Side-chain changes in a minibinder against a polyketide cyclase

A tryptophan on a leucine-rich helix marks this site on a polyketide cyclase from Pseudomonas aeruginosa. Nearby loops and strands add further nonpolar residues and several arginines. All structures and outcomes here come from computation, not experiment.

Target sequence: MNDLAVEIRVQAPDGVIWALWSDLPASPRWDTDVRQCSLYGPFEAGSEGLCILRNGLRMPLRLEEVVYRQSYRNSARLLWIHLSFSHHLYRVAPGVTHVVHAVRVTGRFSILYRWLLVGVLRTAMGKALRNLRNLAEQPAGETVPTPPSPR

Starting binder: MLTFKEFFEIVEKNPEKEEEAEKELMDIAKKVIEKHGITPEEFFLVFLWLAKEYGYDVGFEFEDEDEFDEQAEKLFENIEELKEIVRESR

Folding the sequences together gives this model.
């Protein structure tokens, strides 16, 4: 199903992680490969946006599926391939969440694109999840945005 | 010999040749990355830049198109082996 998945255990409730994920404009706080990210609508299926990477690449995005505080999936297109990024939260215990971020590459010549991209995606996604964990696990006194409710 | 333009035309017109063309381009990419010390990401971006130059819709833009074009062209021009290998790898 997925070409790549990274996962991490976070000592924080799923709501804290969801707030960080669903606030796309704030994503550079934990994803250091992103310079700017915008969503043109609510955090719901069908909304479109734009992510600008630090290398200058402008990546359109579309939210395909959103399940409040459980998962979301977004997609992008590069040439003949589609990138599907999935994000899952699993409650392990009170205050402990298992976080999974995965990607699937489909389309023509996807083997070449996967070979070129999966290594860099694994590194970037792993780094982003570790930064996310550090931010989510910071002590009391830090402001954590309340997640937007789906509509 | 397989040029980048011919590769893109195979993608569009000859799906039965896809696996062979893909393997040939992967071999070229591996050699270029190892020899010149560029990253797979840099190779991929040069590849996408070439697709744009040949008129394909790549589904993305660059924040500074002139800066990207200048950087991509410099990388491509400094990799004579890529041009030669594609011509020789028929």
């Amino acid at each position: 199903m997925n070409d790549l998945a990274v996962e991490i255990r976070v000592q924080a409730p799923d709501g804290v992680i969801w707030a960080l994920w669903s606030d796309l404009p704030a994503s550079p706080r934990w994803d250091t490969d992103v310079r700017q990210c915008s969503l043109y609508g609510p955090f719901e299926a069908g909304s479109e946006g734009l992510c600008i990477l630090r290398n200058g690449l402008r990546m359109p995005l579309r939210l395909e599926e959103v399940v409040y505080r459980q998962s979301y999936r977004n997609s992008a297109r590069l040439l003949w391939i589609h990138l599907s990024f999935s994000h899952h939260l699993y409650r392990v215990a009170p205050g402990v969440t298992h976080v999974v971020h995965a990607v699937r590459v489909t389309g023509r010549f996807s083997i070449l694109y996967r070979w070129l991209l999966v290594g860099v995606l694994r590194t970037a996604m792993g780094k982003a999840l570790r930064n996310l964990r550090n931010l989510a696990e910071q002590p009391a006194g830090e402001t954590v945005p309340t997640p937007p409710s789906p509509r | 010999m397989l040029t980048f333009k011919e590769f893109f035309e195979i993608v569009e017109k000859n799906p039965e040749k896809e696996e062979e063309a893909e393997k040939e381009l992967m071999d070229i990419a591996k050699k270029v990355i190892e020899k010149h010390g560029i990253t797979p990401e840099e190779f991929f971006l040069v590849f996408l830049w070439l697709a744009k130059e040949y008129g394909y819709d790549v589904g993305f833009e660059f924040e500074d198109e002139d800066e990207f074009d200048e950087q991509a062209e410099k990388l491509f021009e400094n990799i004579e082996e890529l041009k030669e290998i594609v011509r020789e790898s028929r």

Each variant is compared with the baseline, the best design up to that point.

Problem: E18Y replaces binder Glu18, which forms a salt bridge with target Arg108 and a hydrogen bond to the Phe109 backbone. Does it leave predicted binding unchanged?

Solution: No, predicted binding falls sharply. No reliable complex emerges to explain why, though the ring may be too bulky here.

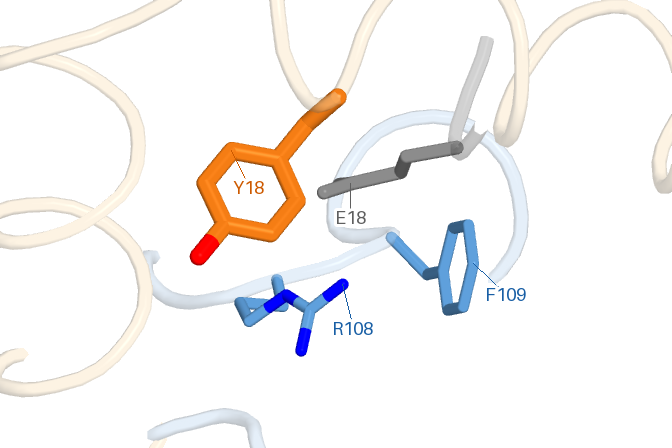
E18Y overlaid on the baseline pose near target Arg108 and Phe109, with the old side chain gray, the new orange and target residues blue. Dashes in these pictures mark polar contacts in a single prediction; the text follows the consensus of the predictions, so the two can differ.

Problem: E18R, L48N and E63D come together. Binder Glu18 pairs with target Arg108, Leu48 touches target Leu79, and Glu63 pairs with target Arg58. Rate the set: helps, hurts, or neutral?

Solution: It hurts predicted binding, and the pose is uncertain. Repulsion between binder Arg18 and target Arg108 is plausible, but no single change can be blamed.

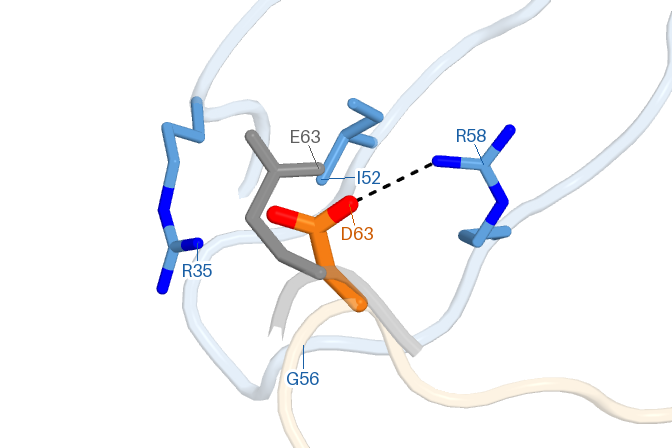
E63D with target Arg35, Ile52, Gly56 and Arg58.

Problem: F7I alters the binder's first helix, where Phe7 rests against target Phe109. Is predicted binding preserved?

Solution: It is preserved and improved in the model, so this becomes the baseline. Ile7 touches both target Phe109 and Trp80, suggesting that a smaller, branched side chain fits these rings better.

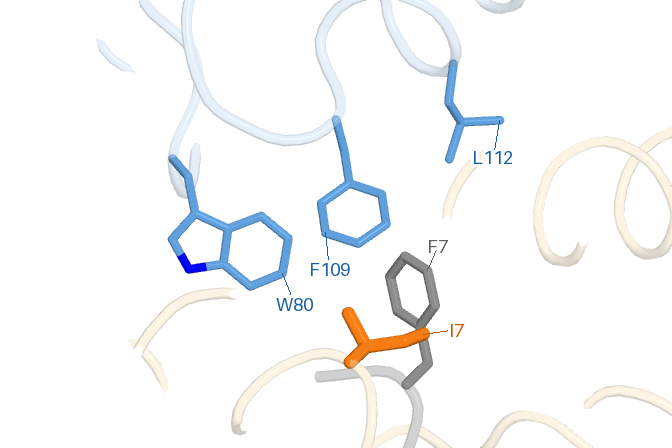
F7I with target Trp80, Phe109 and Leu112.

Problem: M26V, V58I and E61D are combined. Binder Met26 touches target Leu112 and Trp115. In the binder's loop, Val58 bonds backbone to backbone with target Leu79, and Glu61 pairs with target Arg58. Is predicted binding unchanged?

Solution: No, predicted binding rises, and all three changes carry forward. Val26 also reaches target Ile111, while both loop residues keep their contacts. This variant alone cannot assign the credit.

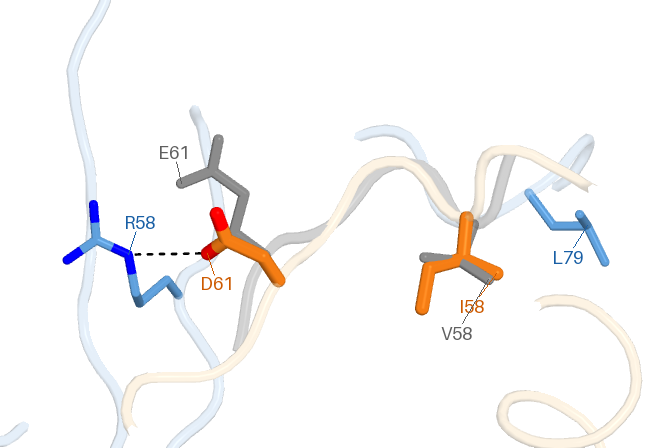
E61D and V58I with target Arg58 and Leu79.

Problem: V26M restores methionine in the binder's second helix, where Val26 meets target Ile111, Leu112 and Trp115. Does it help, hurt, or make no difference?

Solution: It hurts modelled binding. Methionine touches the same residues, so valine's advantage may lie in its compact, less flexible shape.

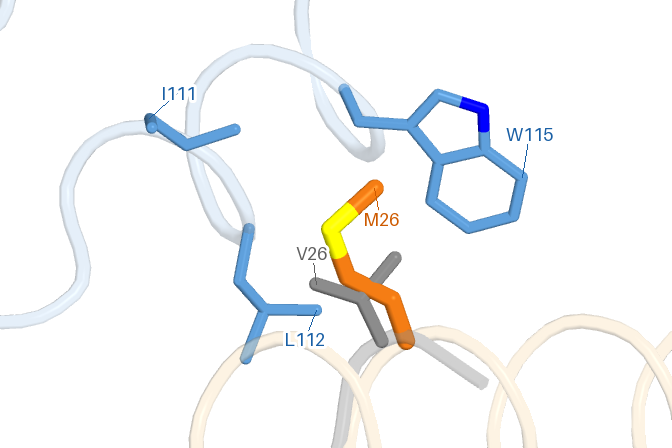
V26M with target Ile111, Leu112 and Trp115.

Problem: D61E lengthens binder Asp61, which holds target Arg58 through a salt bridge and a backbone hydrogen bond. Is predicted binding preserved?

Solution: No, it is predicted to weaken. The shorter acid is favored, although the unchanged contacts do not explain why.

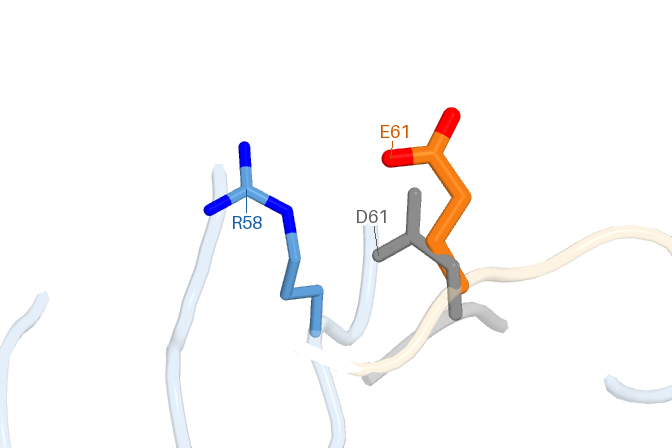
D61E with target Arg58.

Problem: E12V, L25R and L48R span the binder's three helices. Glu12 contacts target Trp80 and Arg108, Leu25 meets target Phe109 and Leu112, and Leu48 touches target Leu78. Does predicted binding stay the same?

Solution: No, computed binding drops steeply, with no dependable pose. Placing arginines against nonpolar surface is probably costly, though the changes are not tested separately.

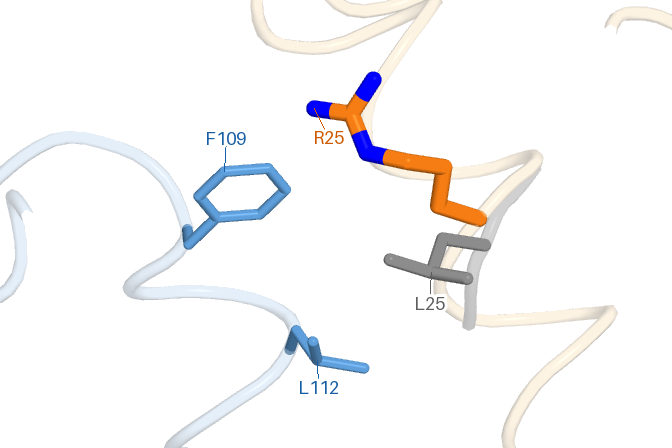
L25R overlaid on the baseline pose near target Phe109 and Leu112.

Problem: F43W enlarges Phe43, which lies in the binder's third helix against target Leu116. Rate it: helps, hurts, or neutral?

Solution: It greatly hurts predicted binding. Trp43 still meets target Leu116, but binder Leu25 loses target Phe109 and binder Glu19 loses target Ile111. The larger ring may displace the neighboring helix.

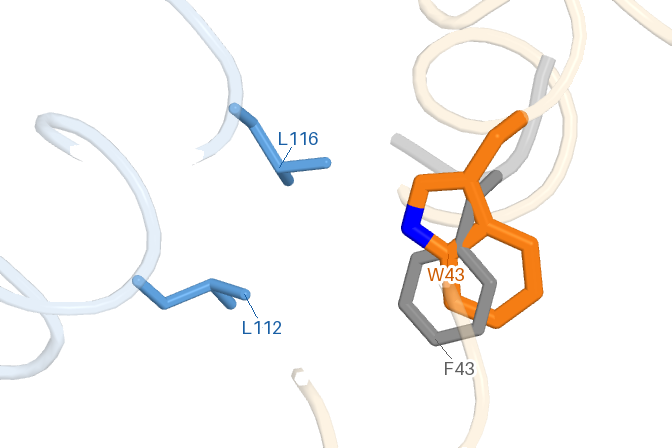
F43W with target Leu112 and Leu116.

Problem: P40F replaces binder Pro40, another third-helix contact with target Leu116. Is modelled binding preserved?

Solution: No, it is much reduced in the model. Phe40 touches target Trp115 and Gly119 instead, suggesting that the ring cannot fit where proline sits.

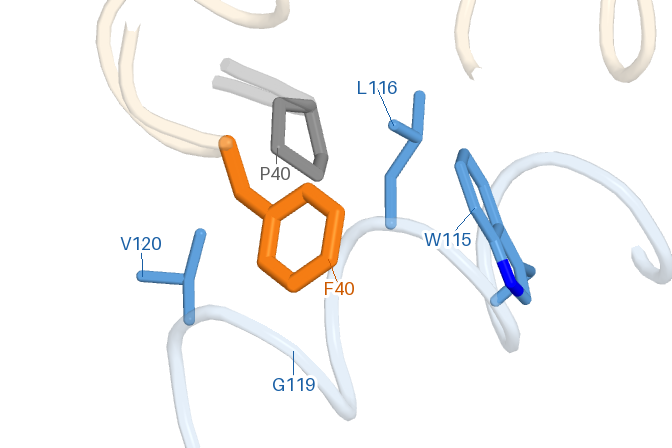
P40F with target Trp115, Leu116, Gly119 and Val120.

Problem: E18A trims binder Glu18, which in this baseline touches target Arg108 without a salt bridge. Does it leave predicted binding unchanged?

Solution: No, predicted binding goes up, and Ala18 joins the baseline. It still touches target Arg108, which now forms a salt bridge with binder Glu22. The small side chain may make room for that pairing.

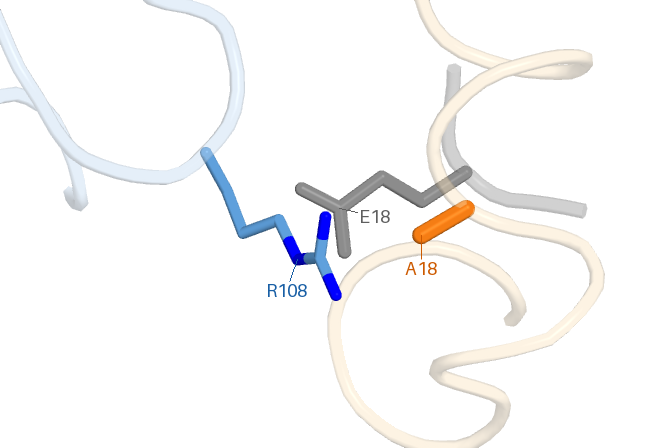
E18A with target Arg108.

Problem: I33W replaces Ile33, which leans on target Trp115 from the binder's second helix. Is it helpful, harmful, or neutral?

Solution: It is very harmful to predicted binding. Trp33 makes no consistent contact with the target, probably because its broad ring cannot settle into isoleucine's place.

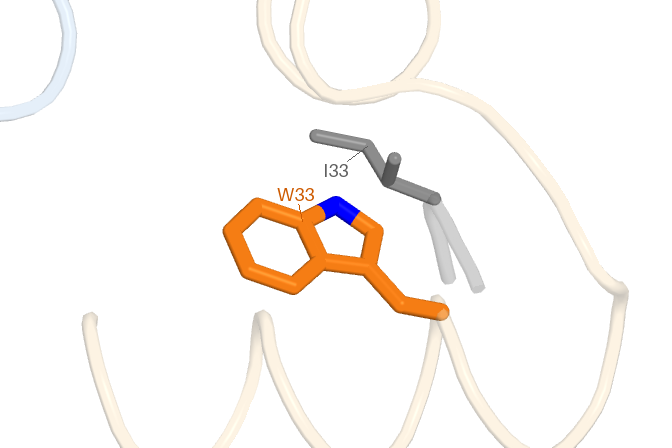
I33W, with the old binder overlaid on the new pose.

Problem: I7W puts a large ring at binder Ile7, which touches target Phe109. Does predicted binding hold up?

Solution: No, it is predicted to fall substantially. Trp7 only grazes target Phe109, and binder Glu22 loses its salt bridge to target Arg108. Isoleucine outranks both aromatics tried here, which suggests limited room.

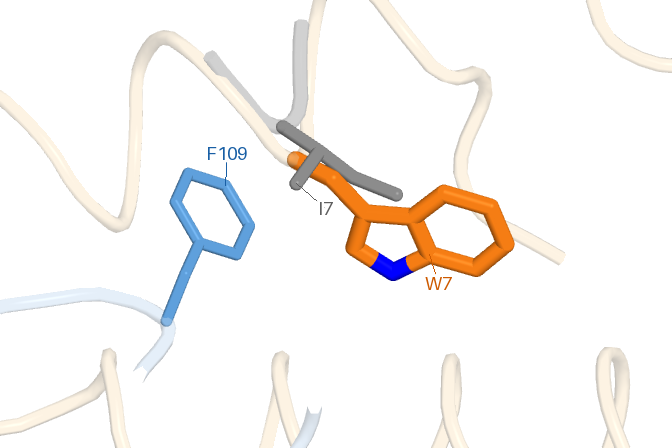
I7W with target Phe109.

Problem: I58V restores valine at binder Ile58, whose backbone bonds to that of target Leu79. Is computed binding unchanged?

Solution: No, computed binding increases, and Val58 is kept. It retains the hydrogen bond and also nestles against target Leu79. The earlier three-change gain therefore probably comes despite V58I.

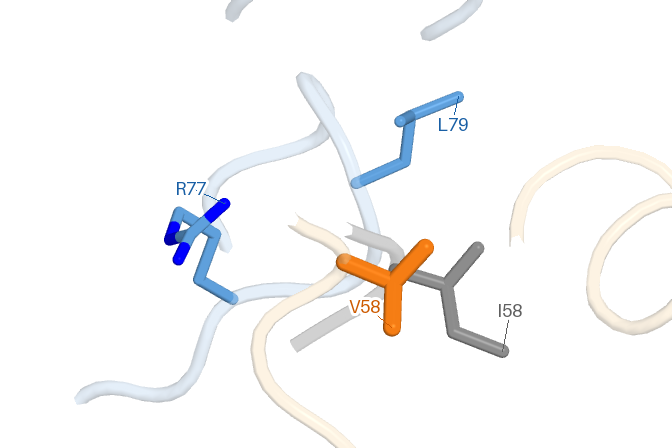
I58V with target Arg77 and Leu79.

Problem: F60W enlarges Phe60 in the binder's loop, which covers target Leu57 and Leu78. Rate it: helps, hurts, or neutral?

Solution: It hurts predicted binding badly. Trp60 adds target Met59, Pro60 and Leu83, plus a hydrogen bond to the target's Arg77 backbone. However, binder Glu41 loses target Asn55 and binder Phe44 loses target Leu112, so the local gains may disturb the wider fit.

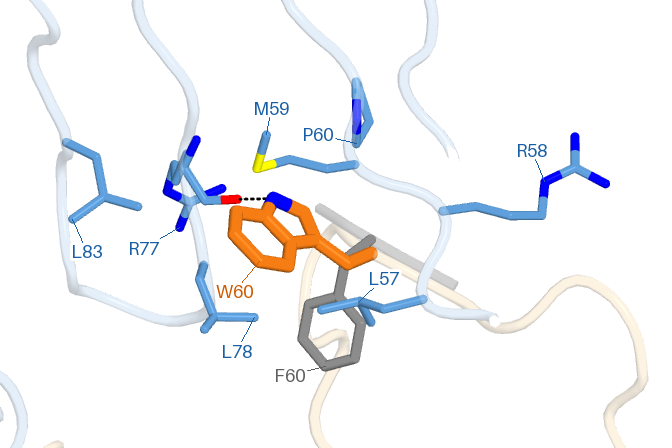
F60W with target Leu57, Met59, Pro60, Arg77, Leu78 and Leu83.

Problem: E22L, P40V and F62W come together. Binder Glu22 pairs with target Arg108, Pro40 touches target Leu116, and Phe62 touches target Leu57. Is predicted binding preserved?

Solution: No, predicted binding is far weaker, and the binder cannot be placed reliably. Leucine cannot form the salt bridge, but any of the changes could contribute.

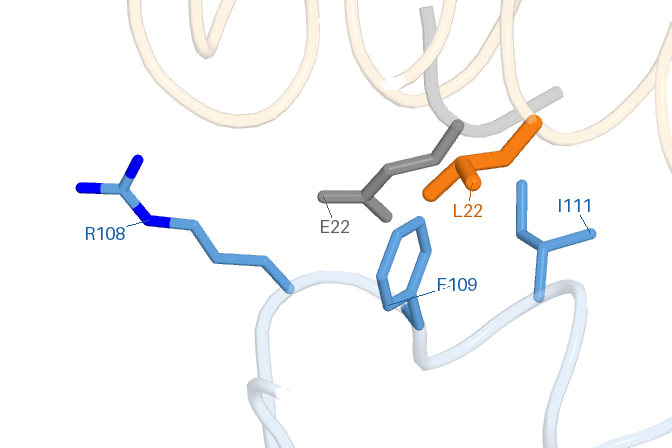
E22L with target Arg108, Phe109 and Ile111.

Problem: E41Y replaces Glu41 in the binder's third helix, a hydrogen-bond partner of target Asn55. Does it leave modelled binding unchanged?

Solution: No, modelled binding drops markedly. Tyr41 keeps a bond to Asn55, but binder Phe44 loses target Leu78 and Ile81. Accommodating the ring may loosen this nonpolar packing.

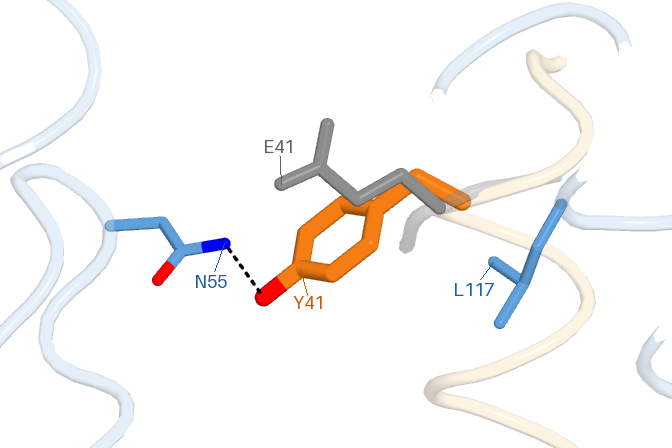
E41Y with target Asn55 and Leu117.

Problem: V26F enlarges binder Val26, which sits against target Ile111, Leu112 and Trp115. Does it help, hurt, or do neither?

Solution: It severely hurts predicted binding. Phe26 keeps target Leu112 and Trp115 but loses Ile111. As with methionine, a larger side chain seems to fit less well.

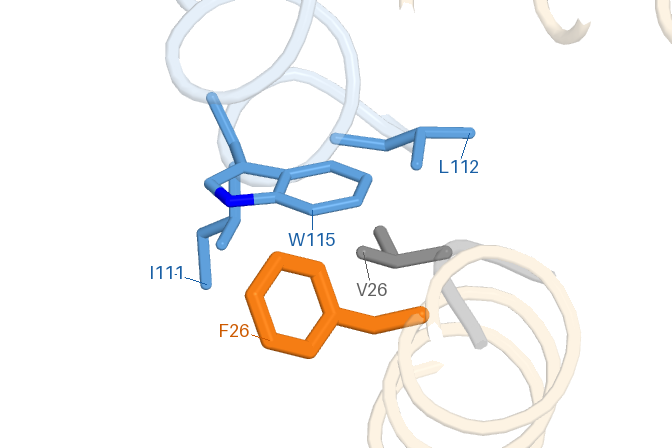
V26F with target Ile111, Leu112 and Trp115.

The best design overall is the baseline reached with I58V. It differs from the start by F7I, E18A, M26V and E61D, has a confidently modelled interface, and is predicted to bind far better.

Final binder: MLTFKEIFEIVEKNPEKAEEAEKELVDIAKKVIEKHGITPEEFFLVFLWLAKEYGYDVGFDFEDEDEFDEQAEKLFENIEELKEIVRESR

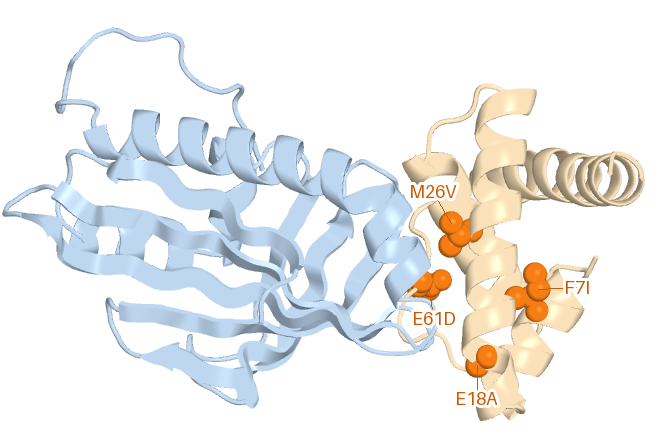
The final complex, with the target pale blue, the binder pale orange and side chains that differ from the start as orange spheres.

The predictions favor a closely fitted nonpolar center. Binder Ile7, Phe8, Val11, Leu25 and Phe47 gather around target Phe109, while binder Val26 and Ile33 meet target Trp115. Binder Phe44 reaches from target Leu78 to the helix bearing Leu116. Among the residues tried, branched aliphatic side chains do best at binder positions 7, 26, 33 and 58, proline at 40, and phenylalanine at 43 and 60.

Around that center, the models favor backbone hydrogen bonds from binder Val58, Asp61 and Glu63, and acids near the target's arginines: binder Glu22 by Arg108, Asp57 by Arg77, Asp61 by Arg58 and Glu63 by Arg35. They also prefer alanine at binder position 18 and glutamate at 41. They disfavor added aromatic bulk at every position tried, even when it brings more contacts, and probably charged residues facing the nonpolar patch.